A protein surface that mixes hydrocarbon side chains with amides and charged groups poses a double problem: a partner has to cover the oily parts while compensating any polar group it deprives of water. The target here, an MHD2 domain-containing protein from Sordariomycetes, presents such a surface, built mostly from helices.

Target sequence: MDEPLRVLRRNLDFLSRALSAASLRRVWYEALYRLQDTLWNGVLVRQSFTALGAAQFAHDAGALLALVDRYLPAGSSALEPLRQGLRLLNLPSSSSAPAAGAGPTTMTLKEAADRAFASNEEARRLLEELGLEALTPTNARQILERRVENSESIGW

The starting design is a 64-residue minibinder that lays two helices against this site.

Starting sequence: MKKKIKVDDEVLKVKKEIYKELIEIAFIFLSYGSGDDDKEEIKEVIKKEMDEAFEELEEELEKD

Predicted complex (target, then binder):
Amino acid sequence: MDEPLRVLRRNLDFLSRALSAASLRRVWYEALYRLQDTLWNGVLVRQSFTALGAAQFAHDAGALLALVDRYLPAGSSALEPLRQGLRLLNLPSSSSAPAAGAGPTTMTLKEAADRAFASNEEARRLLEELGLEALTPTNARQILERRVENSESIGW
Amino acid sequence: MKKKIKVDDEVLKVKKEIYKELIEIAFIFLSYGSGDDDKEEIKEVIKKEMDEAFEELEEELEKD
Repeated sequence: MDEPLRVLRRNLDFLSRALSAASLRRVWYEALYRLQDTLWNGVLVRQSFTALGAAQFAHDAGALLALVDRYLPAGSSALEPLRQGLRLLNLPSSSSAPAAGAGPTTMTLKEAADRAFASNEEARRLLEELGLEALTPTNARQILERRVENSESIGW
Repeated sequence: MKKKIKVDDEVLKVKKEIYKELIEIAFIFLSYGSGDDDKEEIKEVIKKEMDEAFEELEEELEKD
């Protein structure tokens, strides 16, 4: 991932010096909105993810979002649905971490799926509790189905 | 015939390079998924969508 980000940074440096802030923002928001749509429809809701794959996706996406924000204040807002989707995708499979699993407030992947599929109202409450206001109940169900733990391991 | 400014040409090249890198990033993200079906088809869709976005941007710049 480092090489594409290095090239992006170099090219964003160039554009930030060659364009006004308004022109840079206009160019980049259009690209970022298209990227959001492409990643959502082509990757996030089309692929299945293990815990490792989901974590790798979120880590590298976070690096991209940080780069965007460096050059475009609040520019990563165009990718907010992706950011929130990845937070949901990365809910823990169990509350096995001592600090993370200490109380009933720790949301697991299974608990989130049970609530998201119970009803639209419960899905909205889930999203509100997690602070994921860019997502709809349909989005939540689509994402939670992408973790292999929620789709029931067929290999069992 | 009015010549396009050298800066405009260089800006267009840099924008094109940025779209190429965004496509590469999308392919990396795709590789984090498990399940092997249709990834090559998905790559073709990703490239097509991003190429279309670049062409639309290029057309807007030509109007100026």

Every structure and every effect on binding described here is computed, not measured. Each round mutates the parent, meaning the best design so far.

## Round 1: L22I+Y32S

Both mutations fall in the binder's first helix. Leu22 rests on target Leu8 and Leu35, while Tyr32 lies against target Gly53, Gln56 and Phe57 and hydrogen-bonds to Asp60. It seems from the prediction that the L22I+Y32S variant binds far less strongly than the parent, which is kept. No reliable bound structure emerges. Losing the tyrosine's ring is a plausible cause, but the branching of isoleucine near the backbone may also contribute.

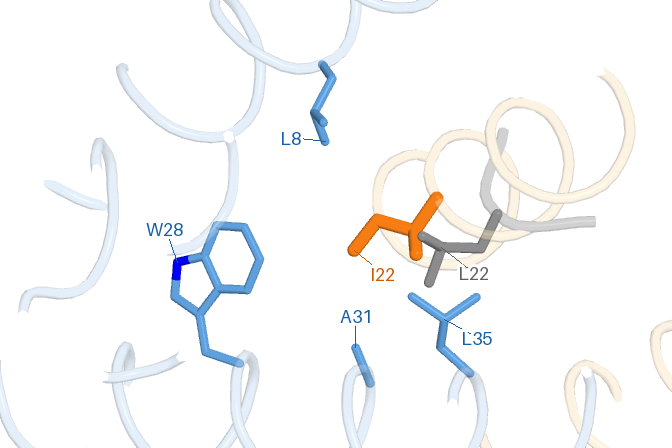
L22I is shown near target Leu8, Trp28, Ala31 and Leu35, with the old side chain gray, the new one orange and target residues blue. The close-ups each come from a single predicted structure, whose polar contacts are dashed; the text follows the consensus of the predictions, so the two can differ.

## Round 2: Y32A+I42Y

Tyr32 changes again, now with Ile42, which touches target Gly42 from the second helix. Should Y32A+I42Y be made, recognition of the target is predicted to deteriorate, so the parent stands. Ala32 reaches only target Phe57, while Tyr42 keeps the Gly42 contact and hydrogen-bonds to target Arg46. The loss at position 32 probably outweighs that gain.

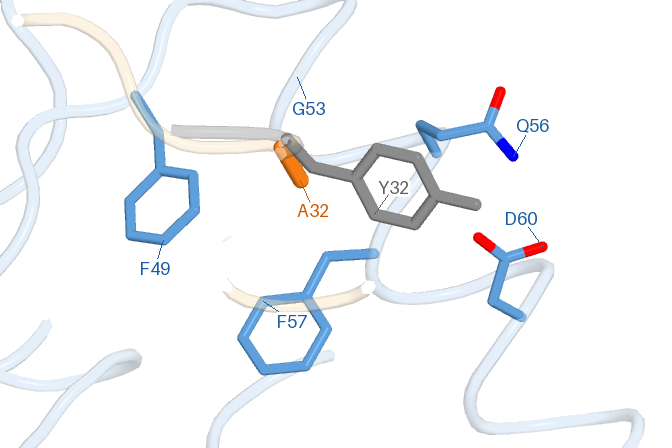
Y32A is shown with target Gly53, Gln56, Phe57 and Asp60.

## Round 3: A26L

Ala26, in the first helix, only grazes target Leu39 and Val43. If you make A26L in this binder, predicted binding stays about level, and the mutation is not adopted. Leucine reaches target Leu35, Thr38 and Leu39, but binder Leu22, Ile42 and Met50 lose some of their original contacts. The added bulk appears to redistribute packing without improving it.

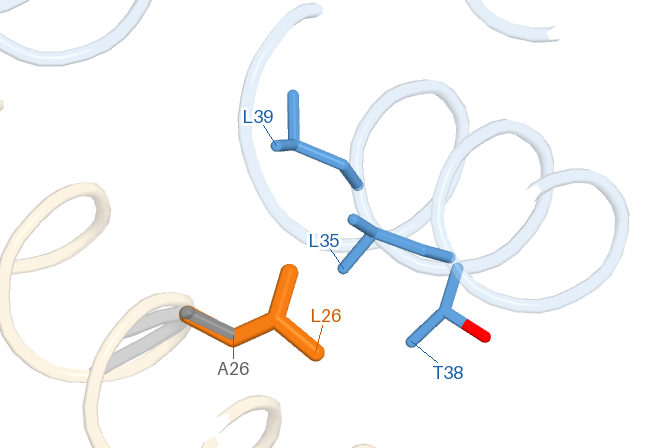
A26L is shown with target Leu35, Thr38 and Leu39.

## Round 4: I25K

Ile25 of the first helix sits among target Met1, Pro4, Leu8 and Leu64. Introduced into this binder, I25K is a large predicted setback for binding and is discarded. The variant has no dependable placement on the target, likely because these nonpolar neighbors cannot replace the water around a charged amine.

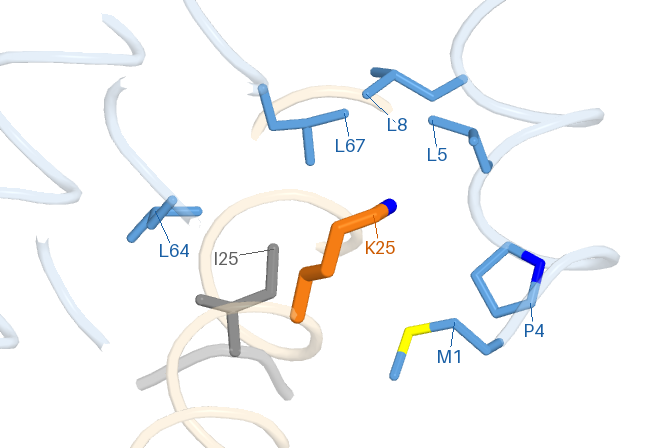
I25K is shown among target Met1, Pro4, Leu8 and Leu64.

## Round 5: I42F

Binder Ile42, resting on target Gly42, now changes alone. If the binder undergoes I42F, its complex with the target is expected to form about as readily, and the parent is retained. The ring leans on target Arg46 instead, apparently an even trade.

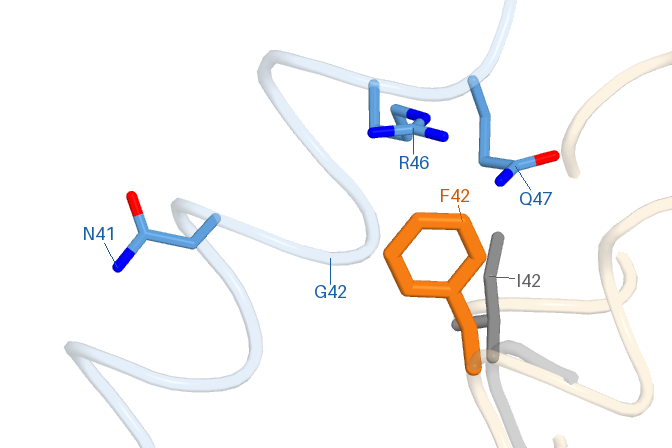
I42F is shown near target Gly42 and Arg46.

## Round 6: L22P+F29Y

Leu22 contacts target Leu8 and Leu35. Farther along the same helix, Phe29 is surrounded by target Met1, Leu39, Phe57, Asp60, Ala61 and Leu64. The modelled L22P+F29Y variant seems to bind far less strongly than the parent and is dropped. Its bound arrangement is uncertain. Proline can break a helix, and a hydroxyl may fit poorly in a largely nonpolar pocket, so either mutation could be responsible.

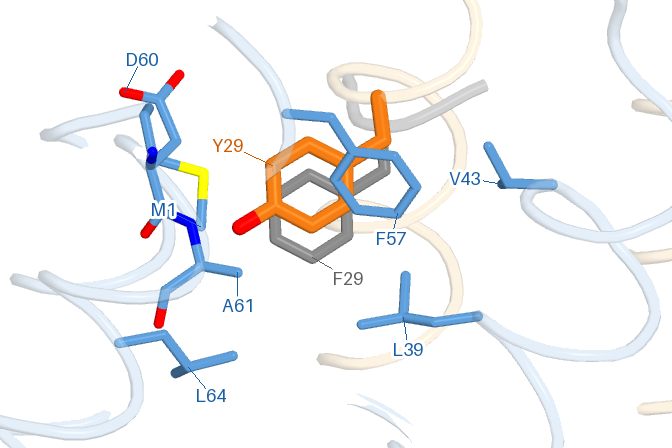
F29Y is shown among target Met1, Leu39, Phe57, Asp60 and Leu64.

## Round 7: G33H+E52Y

Gly33, in the loop between the binder's helices, brushes target Gln47, Ser48 and Phe49. Glu52, in the second helix, has no lasting partner on the target. Should G33H+E52Y be made, recognition is expected to deteriorate sharply, and neither mutation is kept. No trustworthy complex is available to inspect, but the loop may need glycine's small size or backbone freedom. An effect of Tyr52 cannot be excluded.

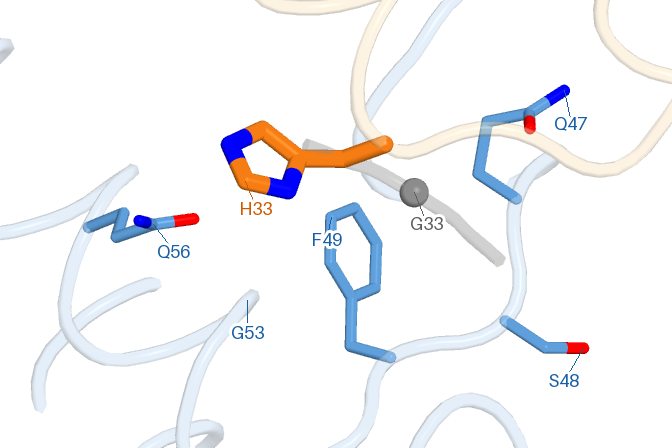
G33H is shown near target Gln47, Ser48 and Phe49, with the variant laid onto the parent's pose.

## Round 8: K2R+I42A

Lys2, near the binder's amino terminus, makes no persistent target contact, while Ile42 lies on target Gly42. If you make K2R+I42A, predicted binding goes up, and this variant becomes the parent. Arg2 also lacks a steady partner, Ala42 only skims Gly42, and binder Met50 gains contact with target Thr38. A smaller residue may let the second helix settle differently, though neither mutation can be credited alone.

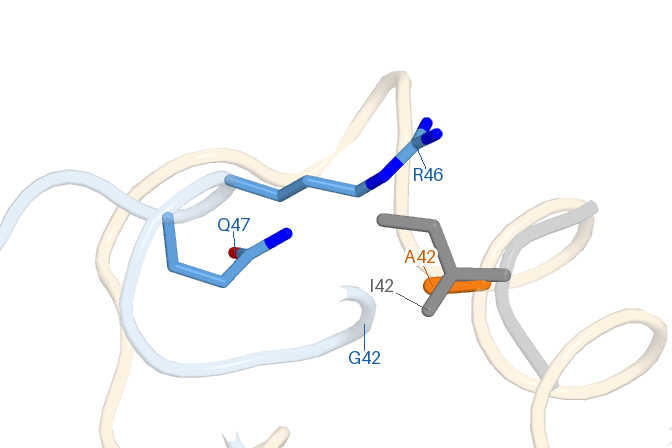
I42A is shown near target Gly42, Arg46 and Gln47.

## Round 9: I25E+E60S

In this parent, Ile25 nestles against target Met1, Pro4 and Leu64, and Glu60, late in the second helix, just reaches target Arg26. Introduced together, I25E+E60S is a severe setback for computed binding, so the parent stays. No convincing bound structure results. Together with I25K, this suggests that position 25 tolerates neither sign of charge, although E60S may share the blame.

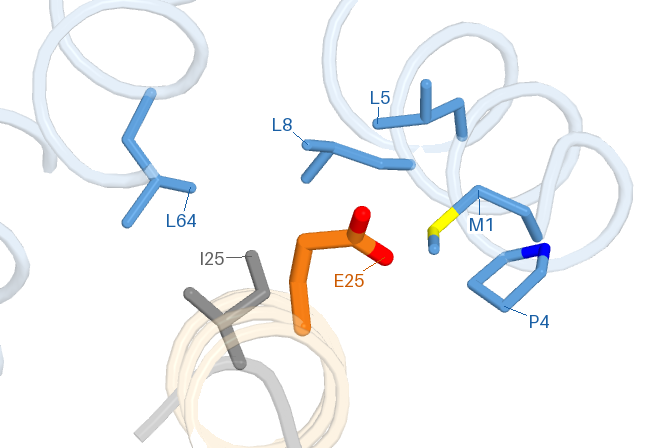
I25E is shown among target Met1, Pro4, Leu8 and Leu64.

## Round 10: G33D

Loop residue Gly33, lightly touching target Gln47, Ser48 and Phe49, is the only change. If the binder undergoes G33D, its complex is predicted to form far less readily, and glycine is retained. Asp33 makes only glancing contact. Although new contacts appear elsewhere, the backbone hydrogen bond between binder Ser34 and target Ser48 disappears, as does the bond from binder Glu17 to target Asn11. A side chain here probably disturbs the loop and shifts the binder, which would also fit round 7.

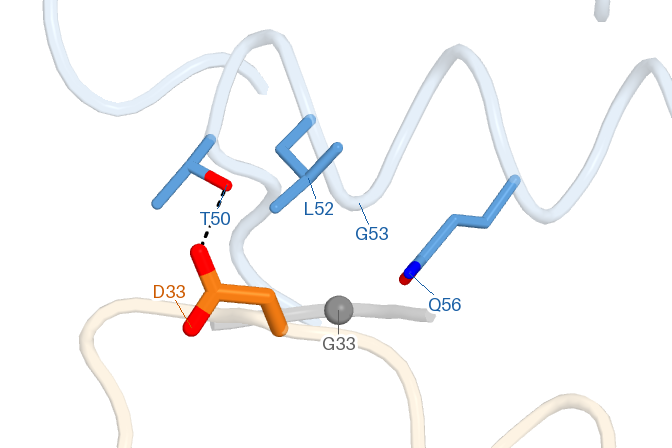
G33D is shown near target Thr50, Leu52, Gly53 and Gln56, with the parent laid onto the new pose.

## Round 11: I18D

Ile18, in the first helix, lies against target Leu8, Asn11, Leu15 and Trp28. It seems that the I18D variant, as modelled, binds far more strongly than the parent, which it replaces. Asp18 still touches Leu8 and Trp28 and now hydrogen-bonds to Asn11. The binder's amino-terminal segment also engages: Lys3 forms a backbone hydrogen bond with target Arg26, and Ile5 meets target Ser23 and Arg26. Pairing the Asn11 amide may repay the cost of placing a carboxylate among nonpolar groups, though the distant contacts may matter too.

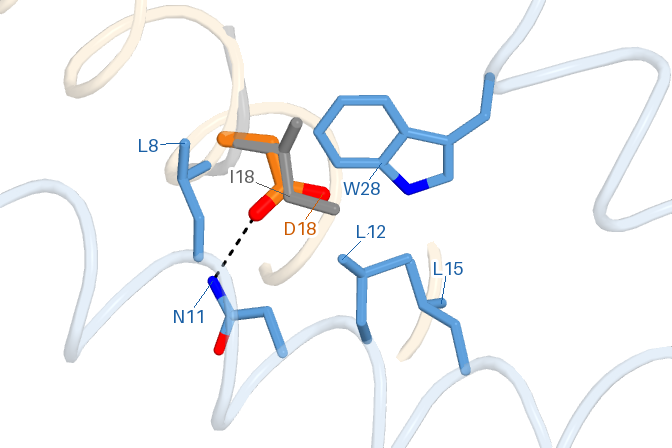
I18D is shown with target Leu8, Asn11, Leu15 and Trp28.

## Round 12: A42S+E56T

In the second helix, Ala42 now has no regular target contact, whereas Glu56 forms a salt bridge with target Arg34. Should A42S+E56T be made, computed recognition deteriorates greatly, and the pair is rejected. The binding geometry is unresolved. Threonine cannot preserve the salt bridge, and both new residues favor helices less than the old ones; either effect could explain the result.

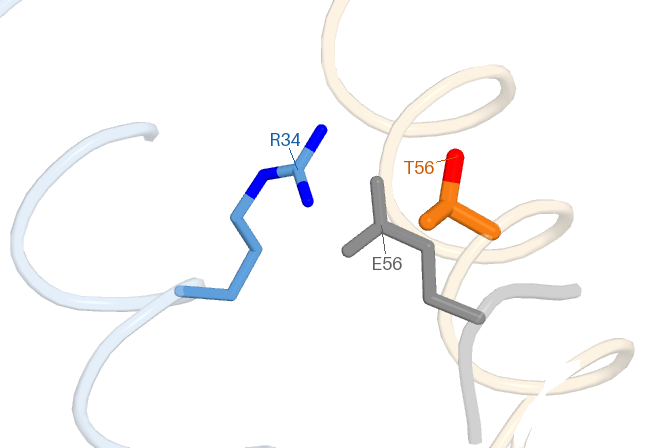
E56T is shown beside target Arg34, with the variant laid onto the parent's pose.

## Round 13: V45E

Val45, also in the second helix, does not consistently touch the target. If you make V45E, predicted binding more or less stays put, and so does the parent. Glu45 forms a salt bridge with target Arg46, but an ion pair at an interface's rim may gain little over hydration of the separate charges.

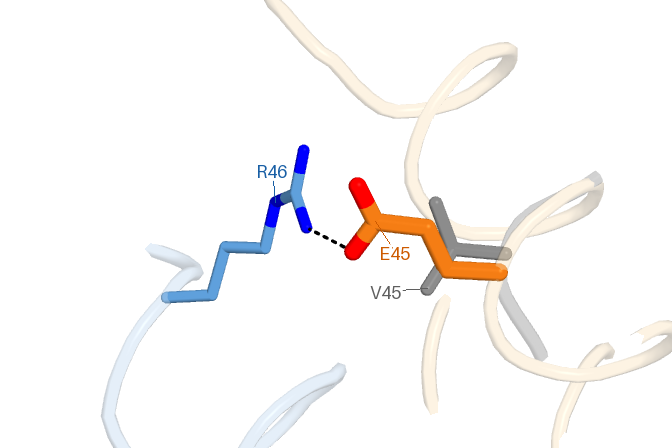
V45E is shown beside target Arg46.

## Round 14: D18S

Binder Asp18 touches target Leu8 and Trp28 and hydrogen-bonds to Asn11. Introduced into this binder, D18S is a predicted setback for binding, so aspartate stays. Serine keeps the Asn11 bond and the Trp28 contact but loses Leu8, and binder Lys3 and Ile5 lose their hold on the target. A hydrogen bond alone thus appears insufficient to match aspartate, whose size or charge probably also counts.

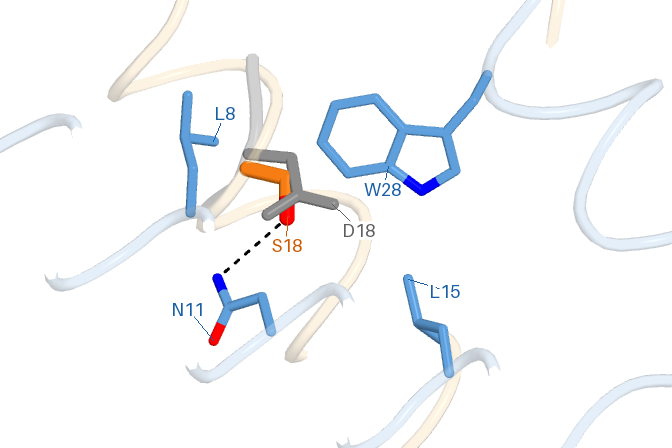
D18S is shown with target Leu8, Asn11, Leu15 and Trp28.

## Round 15: K15L+A53G

Lys15 of the first helix leans on target Val27, and Ala53 of the second on target Arg34. If the binder undergoes K15L+A53G, its complex is expected to form more readily, and both mutations are carried forward. The new leucine touches target Leu15 as well as Val27. Gly53 makes little contact, but binder Leu57 now meets target Glu30 and forms a backbone hydrogen bond with it. Better nonpolar coverage, a closer second helix, or both may account for the gain.

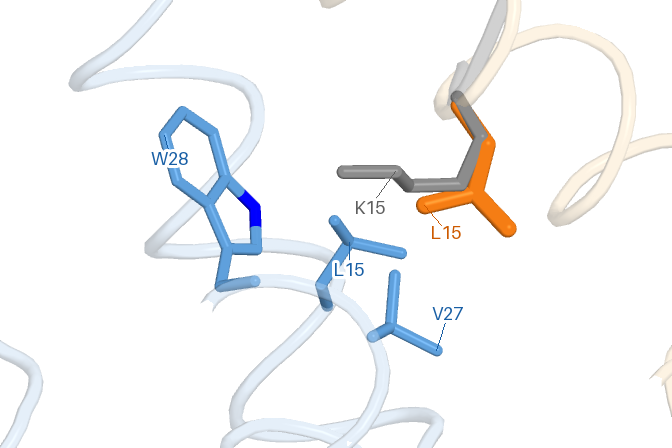
K15L is shown with target Leu15, Val27 and Trp28.

## Round 16: L22F

Binder Leu22 now rests against target Trp28 and Leu35. In the prediction, the L22F variant seems to bind about as strongly as the parent and is not taken up. The ring keeps those neighbors and adds target Leu8 and Ala31. There appears to be room for it, but the wider contact brings no clear benefit.

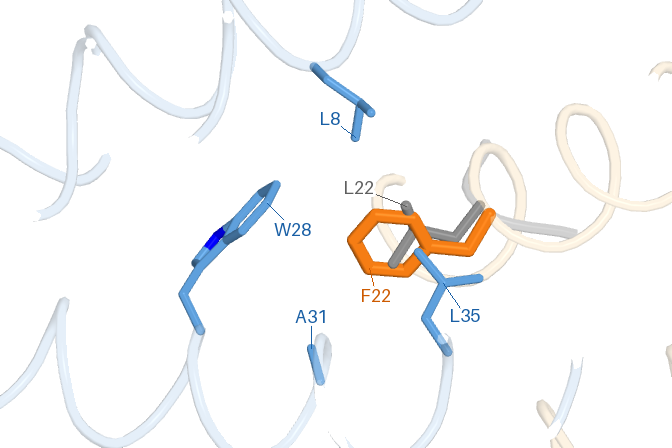
L22F is shown with target Leu8, Trp28, Ala31 and Leu35.

## Round 17: E21Q+E49D

Glu21 of the first helix lies along target Val7 and Leu8. Glu49 of the second holds target Arg34 through a salt bridge and a backbone hydrogen bond. Should E21Q+E49D be made, recognition is predicted to continue essentially unaltered, and the parent remains. Gln21 packs as glutamate does. Asp49 loses the salt bridge but keeps the backbone bond and touches target Thr38. Binder Glu56 still pairs with Arg34, which may cushion the loss.

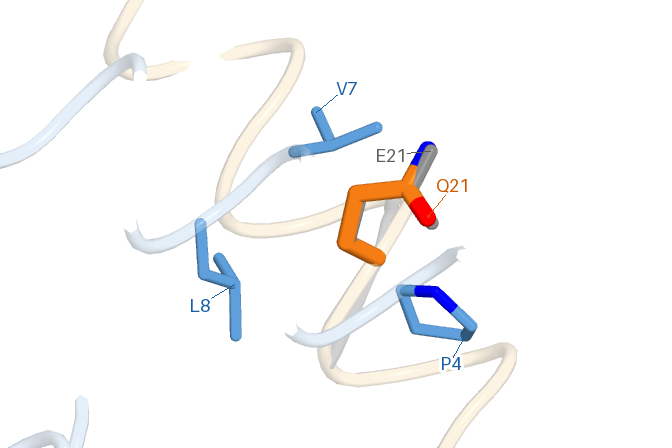
E21Q is shown near target Pro4, Val7 and Leu8.

## Round 18: K3P

Lys3, in the binder's amino-terminal loop, makes a backbone hydrogen bond to target Arg26. Introduced into this binder, K3P is a roughly neutral change for predicted binding and is left out. Pro3 keeps the bond, suggesting that the backbone matters more here than the side chain.

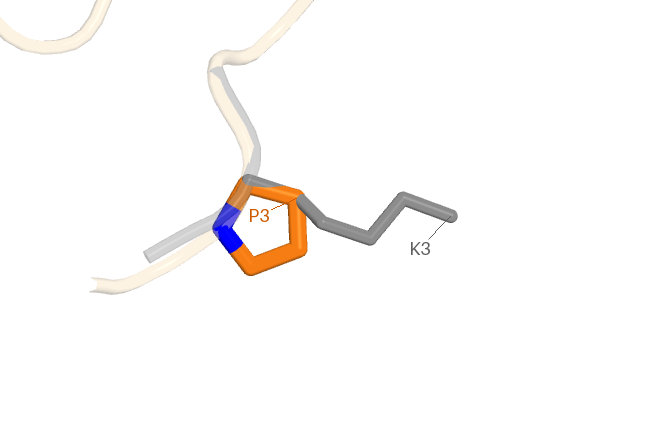
K3P is shown with no target residue close enough to be drawn.

## What the target asks of a binder

The best design is the one from round 15. It carries K2R+K15L+I18D+I42A+A53G and is predicted to bind far better than the start, with a confidently modelled interface.

Final sequence: MRKKIKVDDEVLKVLKEDYKELIEIAFIFLSYGSGDDDKEEAKEVIKKEMDEGFEELEEELEKD

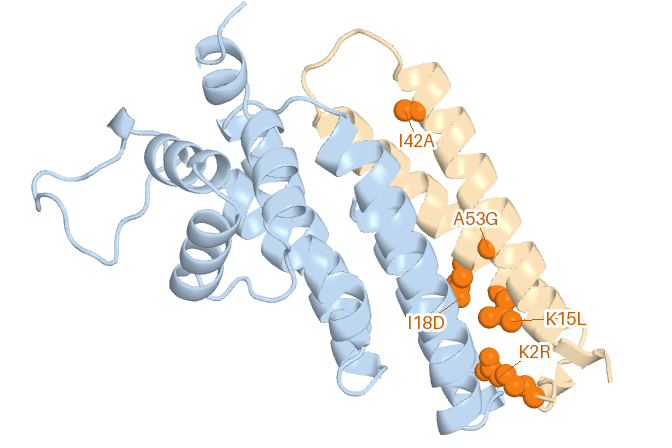
The final complex is shown with the target pale blue, the binder pale orange and side chains that differ from the start as orange spheres.

The predictions favor a first helix with a largely nonpolar face: leucine or phenylalanine at position 22 against target Trp28 and Leu35, and a hydrophobic residue such as isoleucine at 25 against target Met1, Pro4 and Leu64. Binder Phe29 and Tyr32 near target Phe57 and Asp60, and leucine at 15 against target Val27, are also favored, though on the evidence of paired mutations only. Position 18 is the polar exception, where aspartate bonded to target Asn11 outperforms both isoleucine and serine.

Around this face, the predictions favor glycine at 33, with binder Ser34 bonded to the backbone of target Ser48. More tentatively, they favor alanine at 42, glycine at 53 and glutamate at 56 opposite target Arg34. They argue against charge at 25 and aspartate at 33, and probably against other side chains at 33, proline within the first helix and shortening Tyr32. Extra bulk at 22, 26 or 42, or a new salt bridge from 45, creates contacts without improving predicted binding.